# Mutations in a nanobody designed against UPF0225 protein A3738_04075

Target, the bacterial UPF0225 protein A3738_04075: MNPSCPCGSDCSYEQCCGAIHSGRREAQTAEQLMRSRYSAFVKNDLDYLVHSWHPSHRPNDLKLEETNWIGLKIIETRLGQKDDEEGWVHFVARYKVNGKAEKIVENSHFSRIDGRWVYVEAQSND

Starting nanobody (both chains are numbered sequentially): EVQLVESGGGLVQAGGSLRLSCVASGIISSNSALAWYRQPPGNERDWVATIQGSDTEYADSVKGRFTVSRDNAKNTLYLQMNSLEPEDTATYYCWDRSNNIWGQGTLVTVSS

Predicted complex (target, then binder):
């Protein structure tokens, strides 16, 4: 069996996020883009994170810190389908710090640039 | 800012070999993902191969025949194409993933 994709999908990395990372396929939905970015964090692929970030919102001098990611759970999505121009993905990403589990909960905003999905920013809580 | 220029295309007989080059005008990190795509006449652009660091991936249709490589000192991406078939006829483009920049393309025609 091929290795499972870090994003938690029931597909192999090669057939899921890996295909998006290589450019063989493009993310079709905001959720697929979110999963591909999570997998890039796991794989320490800064180049992909730059590629998939809205240029006007991307931090200068983006750097990746070593993080022991252990899982991603998609809670819900709003819009972000094949025909949408914007989408929101609410997720929980879990990681370990000194053997203890921690989590990030975020509602992330995604949009299209020239037809491709990109990450914009974390949405503020109300 | 970064520009990509492909070269090395031309007419070749089936079974032949050709090497394409893609020279970048700016600094490209050794960890950046660079790729080759091709657009057959009247068809959509298809992915061919990607290199990032030492990792390479190939479309099934070209595995074993094509080899992607890079020379960081020359800021150049290469595609070595062996055992060419008429179906390989296309305009070949290089792509810098990080900047989403494409070259202008170089035409490869494989005659039977």
């Amino acid at each position: 069996m091929n290795p499972s994709c870090p994003c938690g999908s029931d597909c192999s990395y090669e057939q899921c996020c890996g295909a998006i990372h290589s450019g063989r396929r493009e993310a079709q939905t905001a959720e697929q883009l979110m999963r591909s970015r999570y997998s890039a964090f796991v794989k320490n692929d800064l180049d992909y994170l730059v590629h998939s970030w809205h240029p006007s919102h991307r931090p200068n001098d983006l750097k990746l810190e070593e993080t022991n990611w252990i899982g991603l759970k998609i809670i819900e999505t709003r819009l972000g389908q094949k025909d949408d121009e914007e989408g929101w993905v609410h997720f929980v990403a879990r990681y370990k710090v000194n053997g203890k589990a921690e989590k990030i909960v975020e509602n992330s905003h995604f949009s299209r640039i020239d037809g491709r999905w990109v990450y914009v920013e974390a949405q503020s809580n109300d | 800012e970064v520009q990509l220029v492909e070269s090395g295309g031309g007419l070749v007989q089936a079974g032949g070999s050709l090497r394409l080059s893609c020279v970048a005008s700016g600094i490209i990190s050794s960890n950046s993902a660079l790729a080759w795509y091709r657009q057959p006449p009247g068809n959509e652009r298809d992915w061919v191969a990607t290199i990032q660091g030492s990792d390479t991936e190939y479309a099934d249709s070209v595995k074993g025949r094509f080899t992607v490589s890079r020379d960081n000192a020359k800021n150049t991406l290469y595609l070595q194409m062996n055992s060419l078939e008429p179906e390989d006829t296309a305009t070949y483009y290089c792509w810098d993933r990080s900047n989403n920049i494409w070259g202008q393309g170089t035409l490869v025609t494989v005659s039977s």

All structures and binding effects described here were predicted by a model, and none is an experimental finding.

## 1. T50I and S54D

The paired CDR2 mutations T50I and S54D were computed to be favorable, and the variant became the incumbent. Binder T50 had rested against target S22 and hydrogen-bonded to its backbone. Isoleucine gave up that bond but kept the packing with a larger, nonpolar side chain. Elsewhere, binder W47 gained contact with target S22, binder E57 formed a salt bridge with target R24, and binder D96 came close to the similarly charged target D47. Position 54 made no lasting contact before or after, but this trial alone could not divide the credit between the mutations.

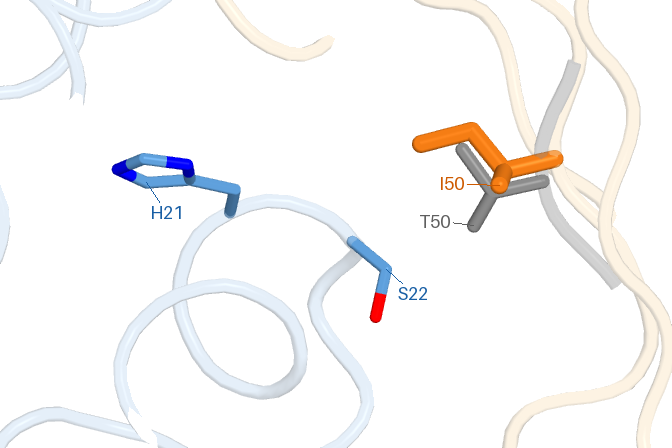
Binder mutation T50I near target H21 and S22, with the old side chain in gray, the new one in orange and target residues in blue. In every panel, a dashed line is a polar contact in that particular model; the text follows the consensus of the predictions, so the two can differ.

## 2. S32A

S32A, in CDR1, was computed to be essentially neutral and was not kept. Serine and alanine both only grazed target D47, suggesting that the hydroxyl contributed little at this edge of the interface.

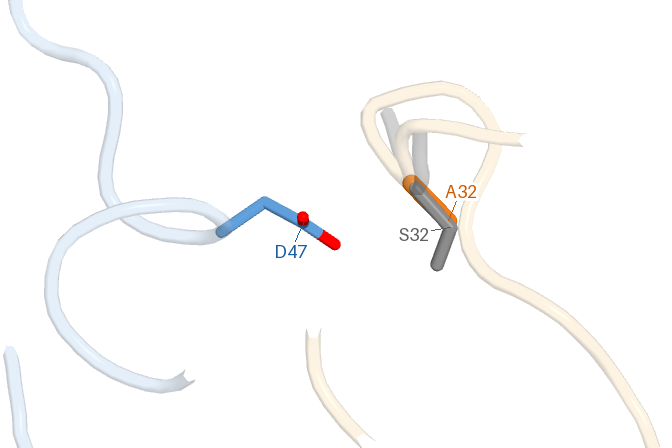
Binder mutation S32A beside target D47.

## 3. N100D

With N100D in CDR3, the nanobody was less likely to bind, by the model, and the incumbent stood. Binder N100 had lain against R116, on a target strand, and aspartate turned this contact into a salt bridge. The contacts did not explain the decline. One possibility is that the new charge cost more in lost hydration than the ion pair returned.

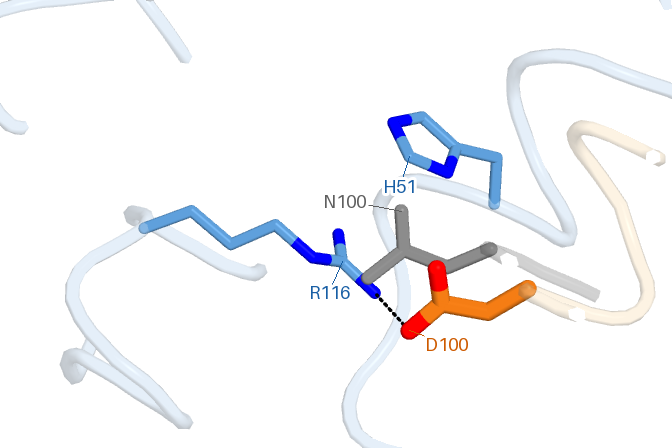
Binder mutation N100D with target H51 and R116.

## 4. I50G and S98T

Combining I50G in CDR2 with S98T in CDR3 was computed to be strongly unfavorable, and both were discarded. Glycine, which has no side chain, lost the packing of I50 on target S22. Binder W47 also lost its packing on target S22 and G23, while binder D96 moved away from target D47. T98 behaved like the serine it replaced, hydrogen-bonding to target D47 and lying against D47 and V50. A gap at position 50 was therefore the more plausible cause, although neither mutation was tested alone.

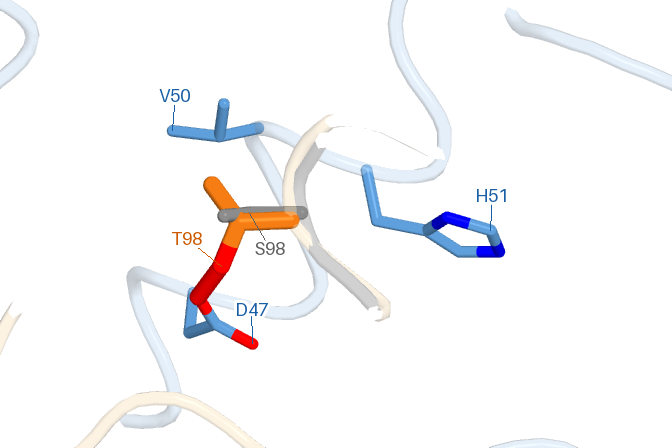
Binder mutation S98T with target D47, V50 and H51.

## 5. I50V

The model rated the I50V variant less likely to bind than the incumbent, which was retained. Valine, one carbon smaller than isoleucine, still reached target S22. However, contacts between binder W47 and target S22 and between binder S98 and target V50 disappeared, and binder D96 was no longer near target D47. The shorter side chain may have filled the space less completely and let the nanobody settle differently.

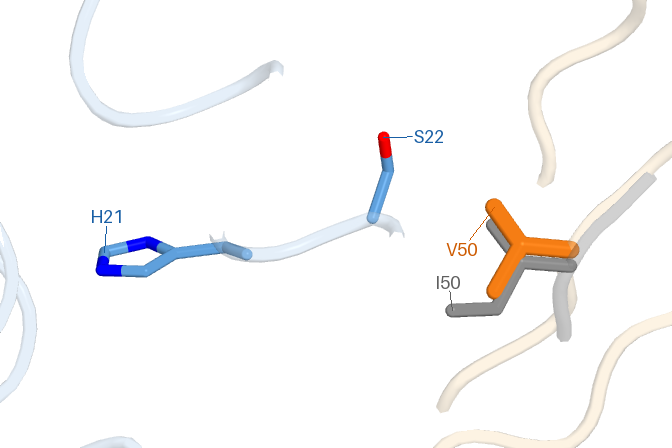
Binder mutation I50V near target H21 and S22.

## 6. I50T

I50T, which restored the starting residue while leaving D54 in place, was computed to be unfavorable and was not adopted. Threonine regained its hydrogen bond to the backbone of target S22 and still packed there. Binder W47 lost contact with that serine, and the salt bridge from binder E57 to target R24 broke. This comparison isolated a predicted advantage for isoleucine. Together with the valine result, it suggested that nonpolar bulk was worth more here than a hydrogen bond.

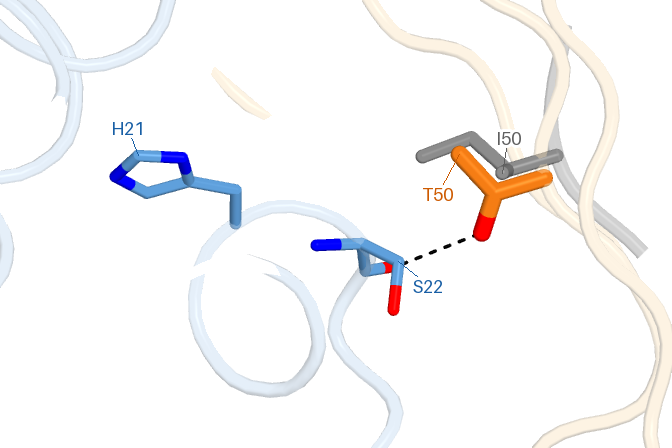
Binder mutation I50T near target H21 and S22.

## 7. R97N

R97N in CDR3 left the nanobody far less likely to bind, by the model, and was rejected. Binder R97 had formed salt bridges with target D45 and D47, hydrogen-bonded to the backbone of target H21, and lain against target D47, Y48 and H51. Its own backbone had also hydrogen-bonded to H51. With asparagine, the model could not place the nanobody reliably. A short, neutral amide presumably lacked both the reach and the charge needed for this acidic patch.

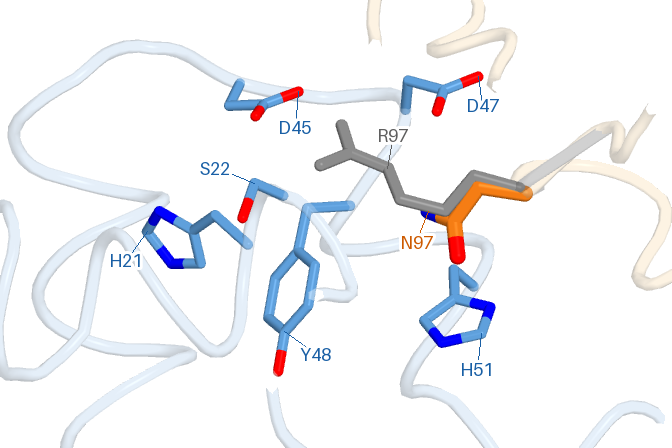
Binder mutation R97N, laid onto the incumbent's pose, with target H21, S22, D45, D47, Y48 and H51.

## 8. N100L

A strongly unfavorable effect was computed for N100L in CDR3, so asparagine stayed. Binder N100 had packed against target R116, whereas the leucine variant yielded no dependable binding geometry. Leucine is bulkier and has no side-chain hydrogen-bonding groups. Since aspartate had also fared worse, the position appeared to prefer a small, polar but uncharged residue, although the contact with R116 hardly accounted for so large an effect.

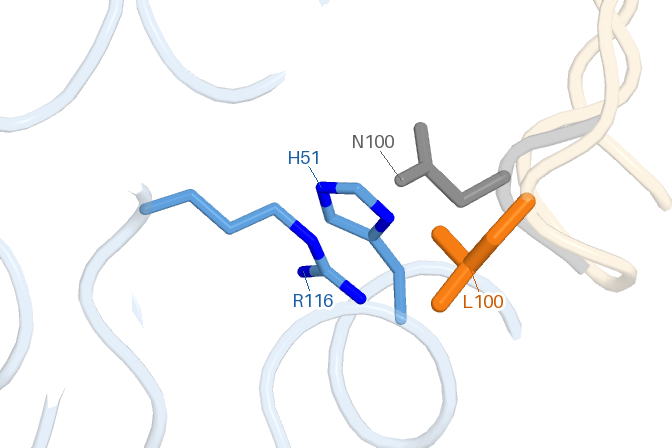
Binder mutation N100L, laid onto the incumbent's pose, with target H51 and R116.

## 9. N31D

The N31D variant, altered in CDR1, was about as likely to bind as the incumbent, by the model, and did not replace it. Either residue made only glancing contact with target D47. The added negative charge was probably too peripheral to be appreciably repelled.

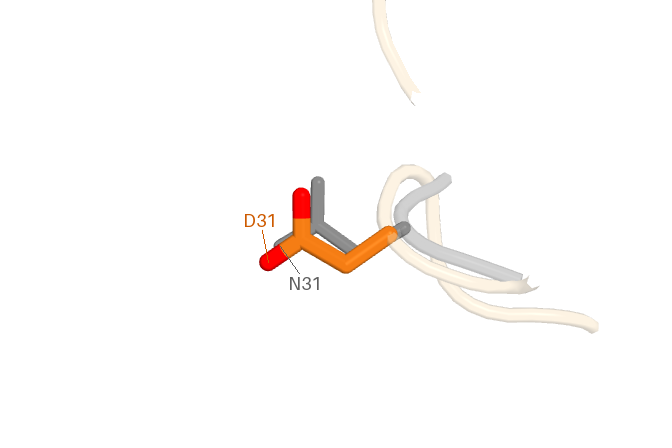
Binder mutation N31D, with no target residue close enough to be drawn.

## 10. E57S

For E57S in CDR2, the computed effect was negligible, and the incumbent kept glutamate. The salt bridge from binder E57 to R24, in a target loop, gave way to a marginal contact from serine. Exposed ion pairs often contribute little because water competes for both partners, which may explain why this one was dispensable. By inference, its loss was not the main problem in trial 6.

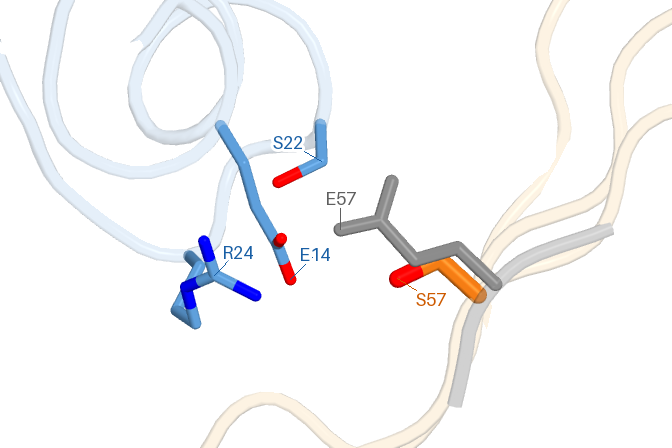
Binder mutation E57S with target E14, S22 and R24.

## 11. A33L

A33L in CDR1 was computed to be highly unfavorable and was dropped. Binder A33 had hydrogen-bonded to target D47 through its backbone, and the leucine variant could not be positioned with confidence. Leucine has the same backbone groups, so the likelier difficulty was size: a large side chain could prevent the close approach that this bond requires.

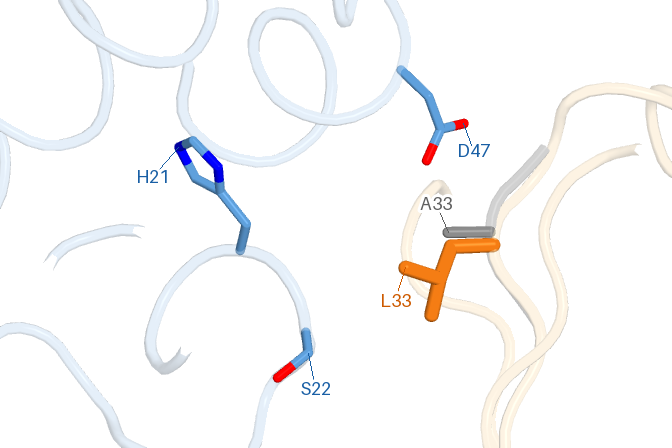
Binder mutation A33L with target H21, S22 and D47.

## 12. W95H

By the model, W95H in CDR3 made binding much less likely, and tryptophan was retained. Binder W95 had packed against H51 on a target helix. With histidine, no credible arrangement of the complex emerged. The smaller, more polar ring probably could not supply the broad surface of the indole, and it may also have supported the CDR3 loop less well.

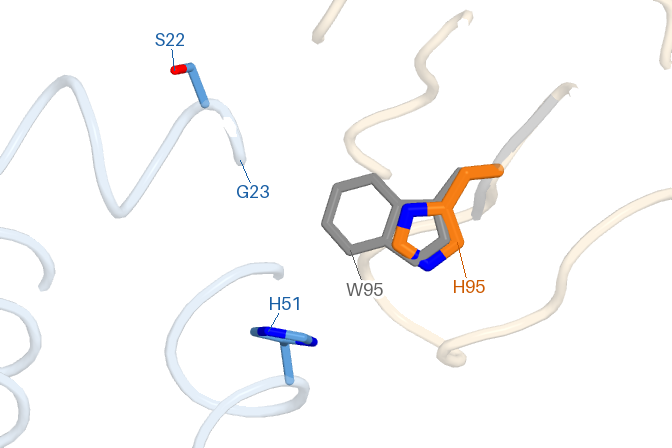
Binder mutation W95H, laid onto the incumbent's pose, with target S22, G23 and H51.

## 13. N99G

N99G in CDR3 was computed to be favorable and was carried forward into a new incumbent. Neither asparagine nor glycine made a persistent contact with the target, so the contacts offered no explanation. Glycine permits backbone angles that other residues resist, and it may have eased the turn that presents binder R97 and N100.

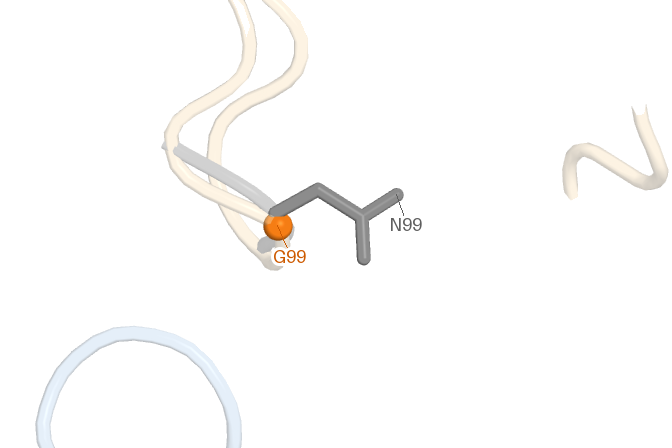
Binder mutation N99G, with no target residue close enough to be drawn.

## 14. S98A

Adding S98A in CDR3 made the nanobody more likely to bind, by the model, and this variant took over as the incumbent. Binder S98 had hydrogen-bonded to target D47 and rested against both D47 and V50. Alanine kept only the contact with V50, and binder W47 also stopped packing on target S22, so the gain came despite lost contacts. A methyl group may suit the nonpolar valine better than a hydroxyl, which must shed water to fit there.

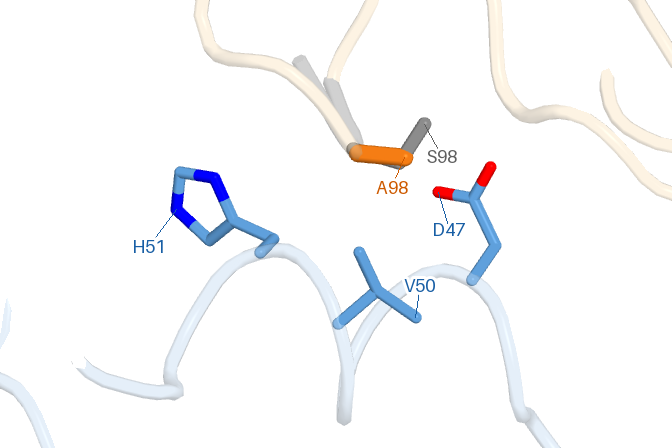
Binder mutation S98A with target D47, V50 and H51.

## 15. R97M

The computed effect of R97M in CDR3 was strongly unfavorable, leaving the incumbent unchanged. Methionine approximates the long, flexible stem of arginine and might have packed against target Y48 and H51. It cannot form the salt bridges to target D45 and D47 or donate the hydrogen bond to the H21 backbone, and the model found no convincing placement. Length without charge appeared insufficient.

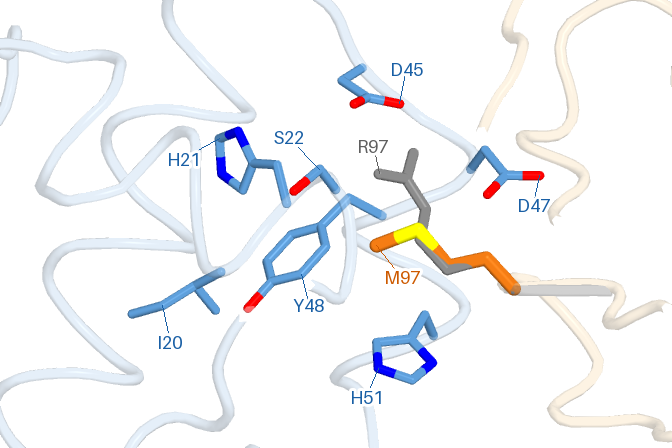
Binder mutation R97M, laid onto the incumbent's pose, with target I20, H21, S22, D45, D47, Y48 and H51.

## 16. R97H

The R97H variant was far less likely to bind, by the model, and was set aside. The network that arginine had made with target H21, D45, D47, Y48 and H51 gave way to an uncertain placement. Histidine can donate hydrogen bonds, but it is shorter and mostly uncharged at neutral pH. All the replacements at this CDR3 position thus pointed to a need for both reach and positive charge.

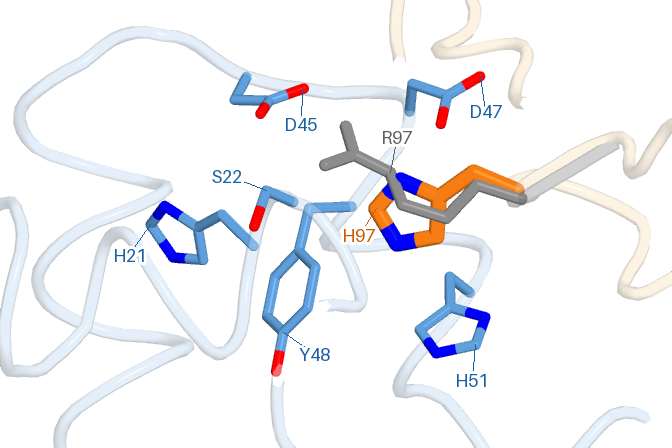
Binder mutation R97H, laid onto the incumbent's pose, with target H21, S22, D45, D47, Y48 and H51.

## 17. E57T and N100E

Together, E57T in CDR2 and N100E in CDR3 were computed to be highly unfavorable, and neither was kept. T57 lost the salt bridge to target R24. E100 replaced simple packing on target R116 with a salt bridge and added a hydrogen bond to target H51. Binder W47 and A98 gained contact with target S22 and D47, respectively, so the decline was hard to explain from contacts. The earlier tolerance of E57S and penalty for N100D made N100E the stronger suspect, but it was not isolated.

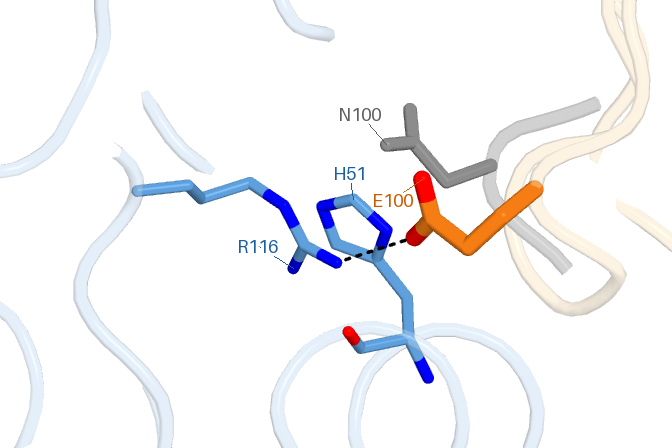
Binder mutation N100E with target H51 and R116.

## Final design

The best design was the incumbent from trial 14, carrying T50I, S54D, S98A and N99G. By the model, it was far more likely to bind than the starting nanobody, and its interface was predicted with confidence.

Final sequence: EVQLVESGGGLVQAGGSLRLSCVASGIISSNSALAWYRQPPGNERDWVAIIQGDDTEYADSVKGRFTVSRDNAKNTLYLQMNSLEPEDTATYYCWDRAGNIWGQGTLVTVSS

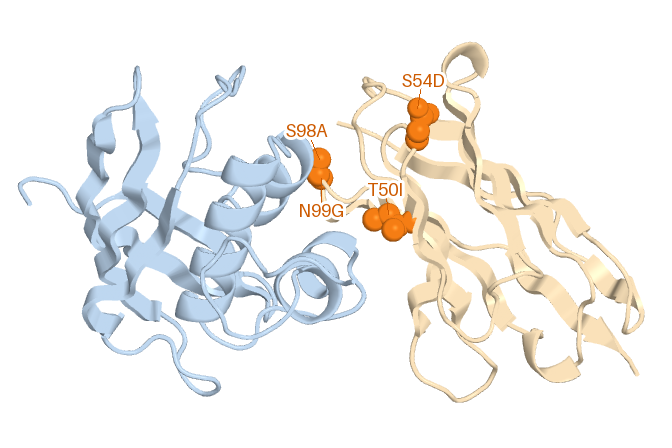
The final complex, with the target in pale blue, the binder in pale orange and side chains that differ from the start as orange spheres.

## What the predictions favored for this target

The predictions favored an interface built around binder R97, whose long, cationic side chain paired with target D45 and D47 and reached H21, Y48 and H51. Around it, they favored a large aromatic residue at binder position 95 against target G23 and H51, and a small residue at 33, whose backbone met target D47. Isoleucine was preferred at binder position 50 against target S22, alanine at 98 against target V50, glycine at 99, and neutral asparagine at 100 beside target R116.

Binder Y37, W47 and Q52 hydrogen-bonded to the target's G23 backbone, S22 backbone and D45, respectively, but were never varied. Binder positions 31, 32 and 57 tolerated the single mutations tried, and the contribution of D54 remained unresolved.

The model disfavored replacing binder R97, shrinking the side chains at 50 or 95, enlarging 33, and placing an acidic or bulky nonpolar residue at 100. Extra polar contacts were a poor guide: a hydrogen bond from position 50 and salt bridges from position 100 accompanied weaker predicted binding, while removing the hydroxyl at 98 improved it.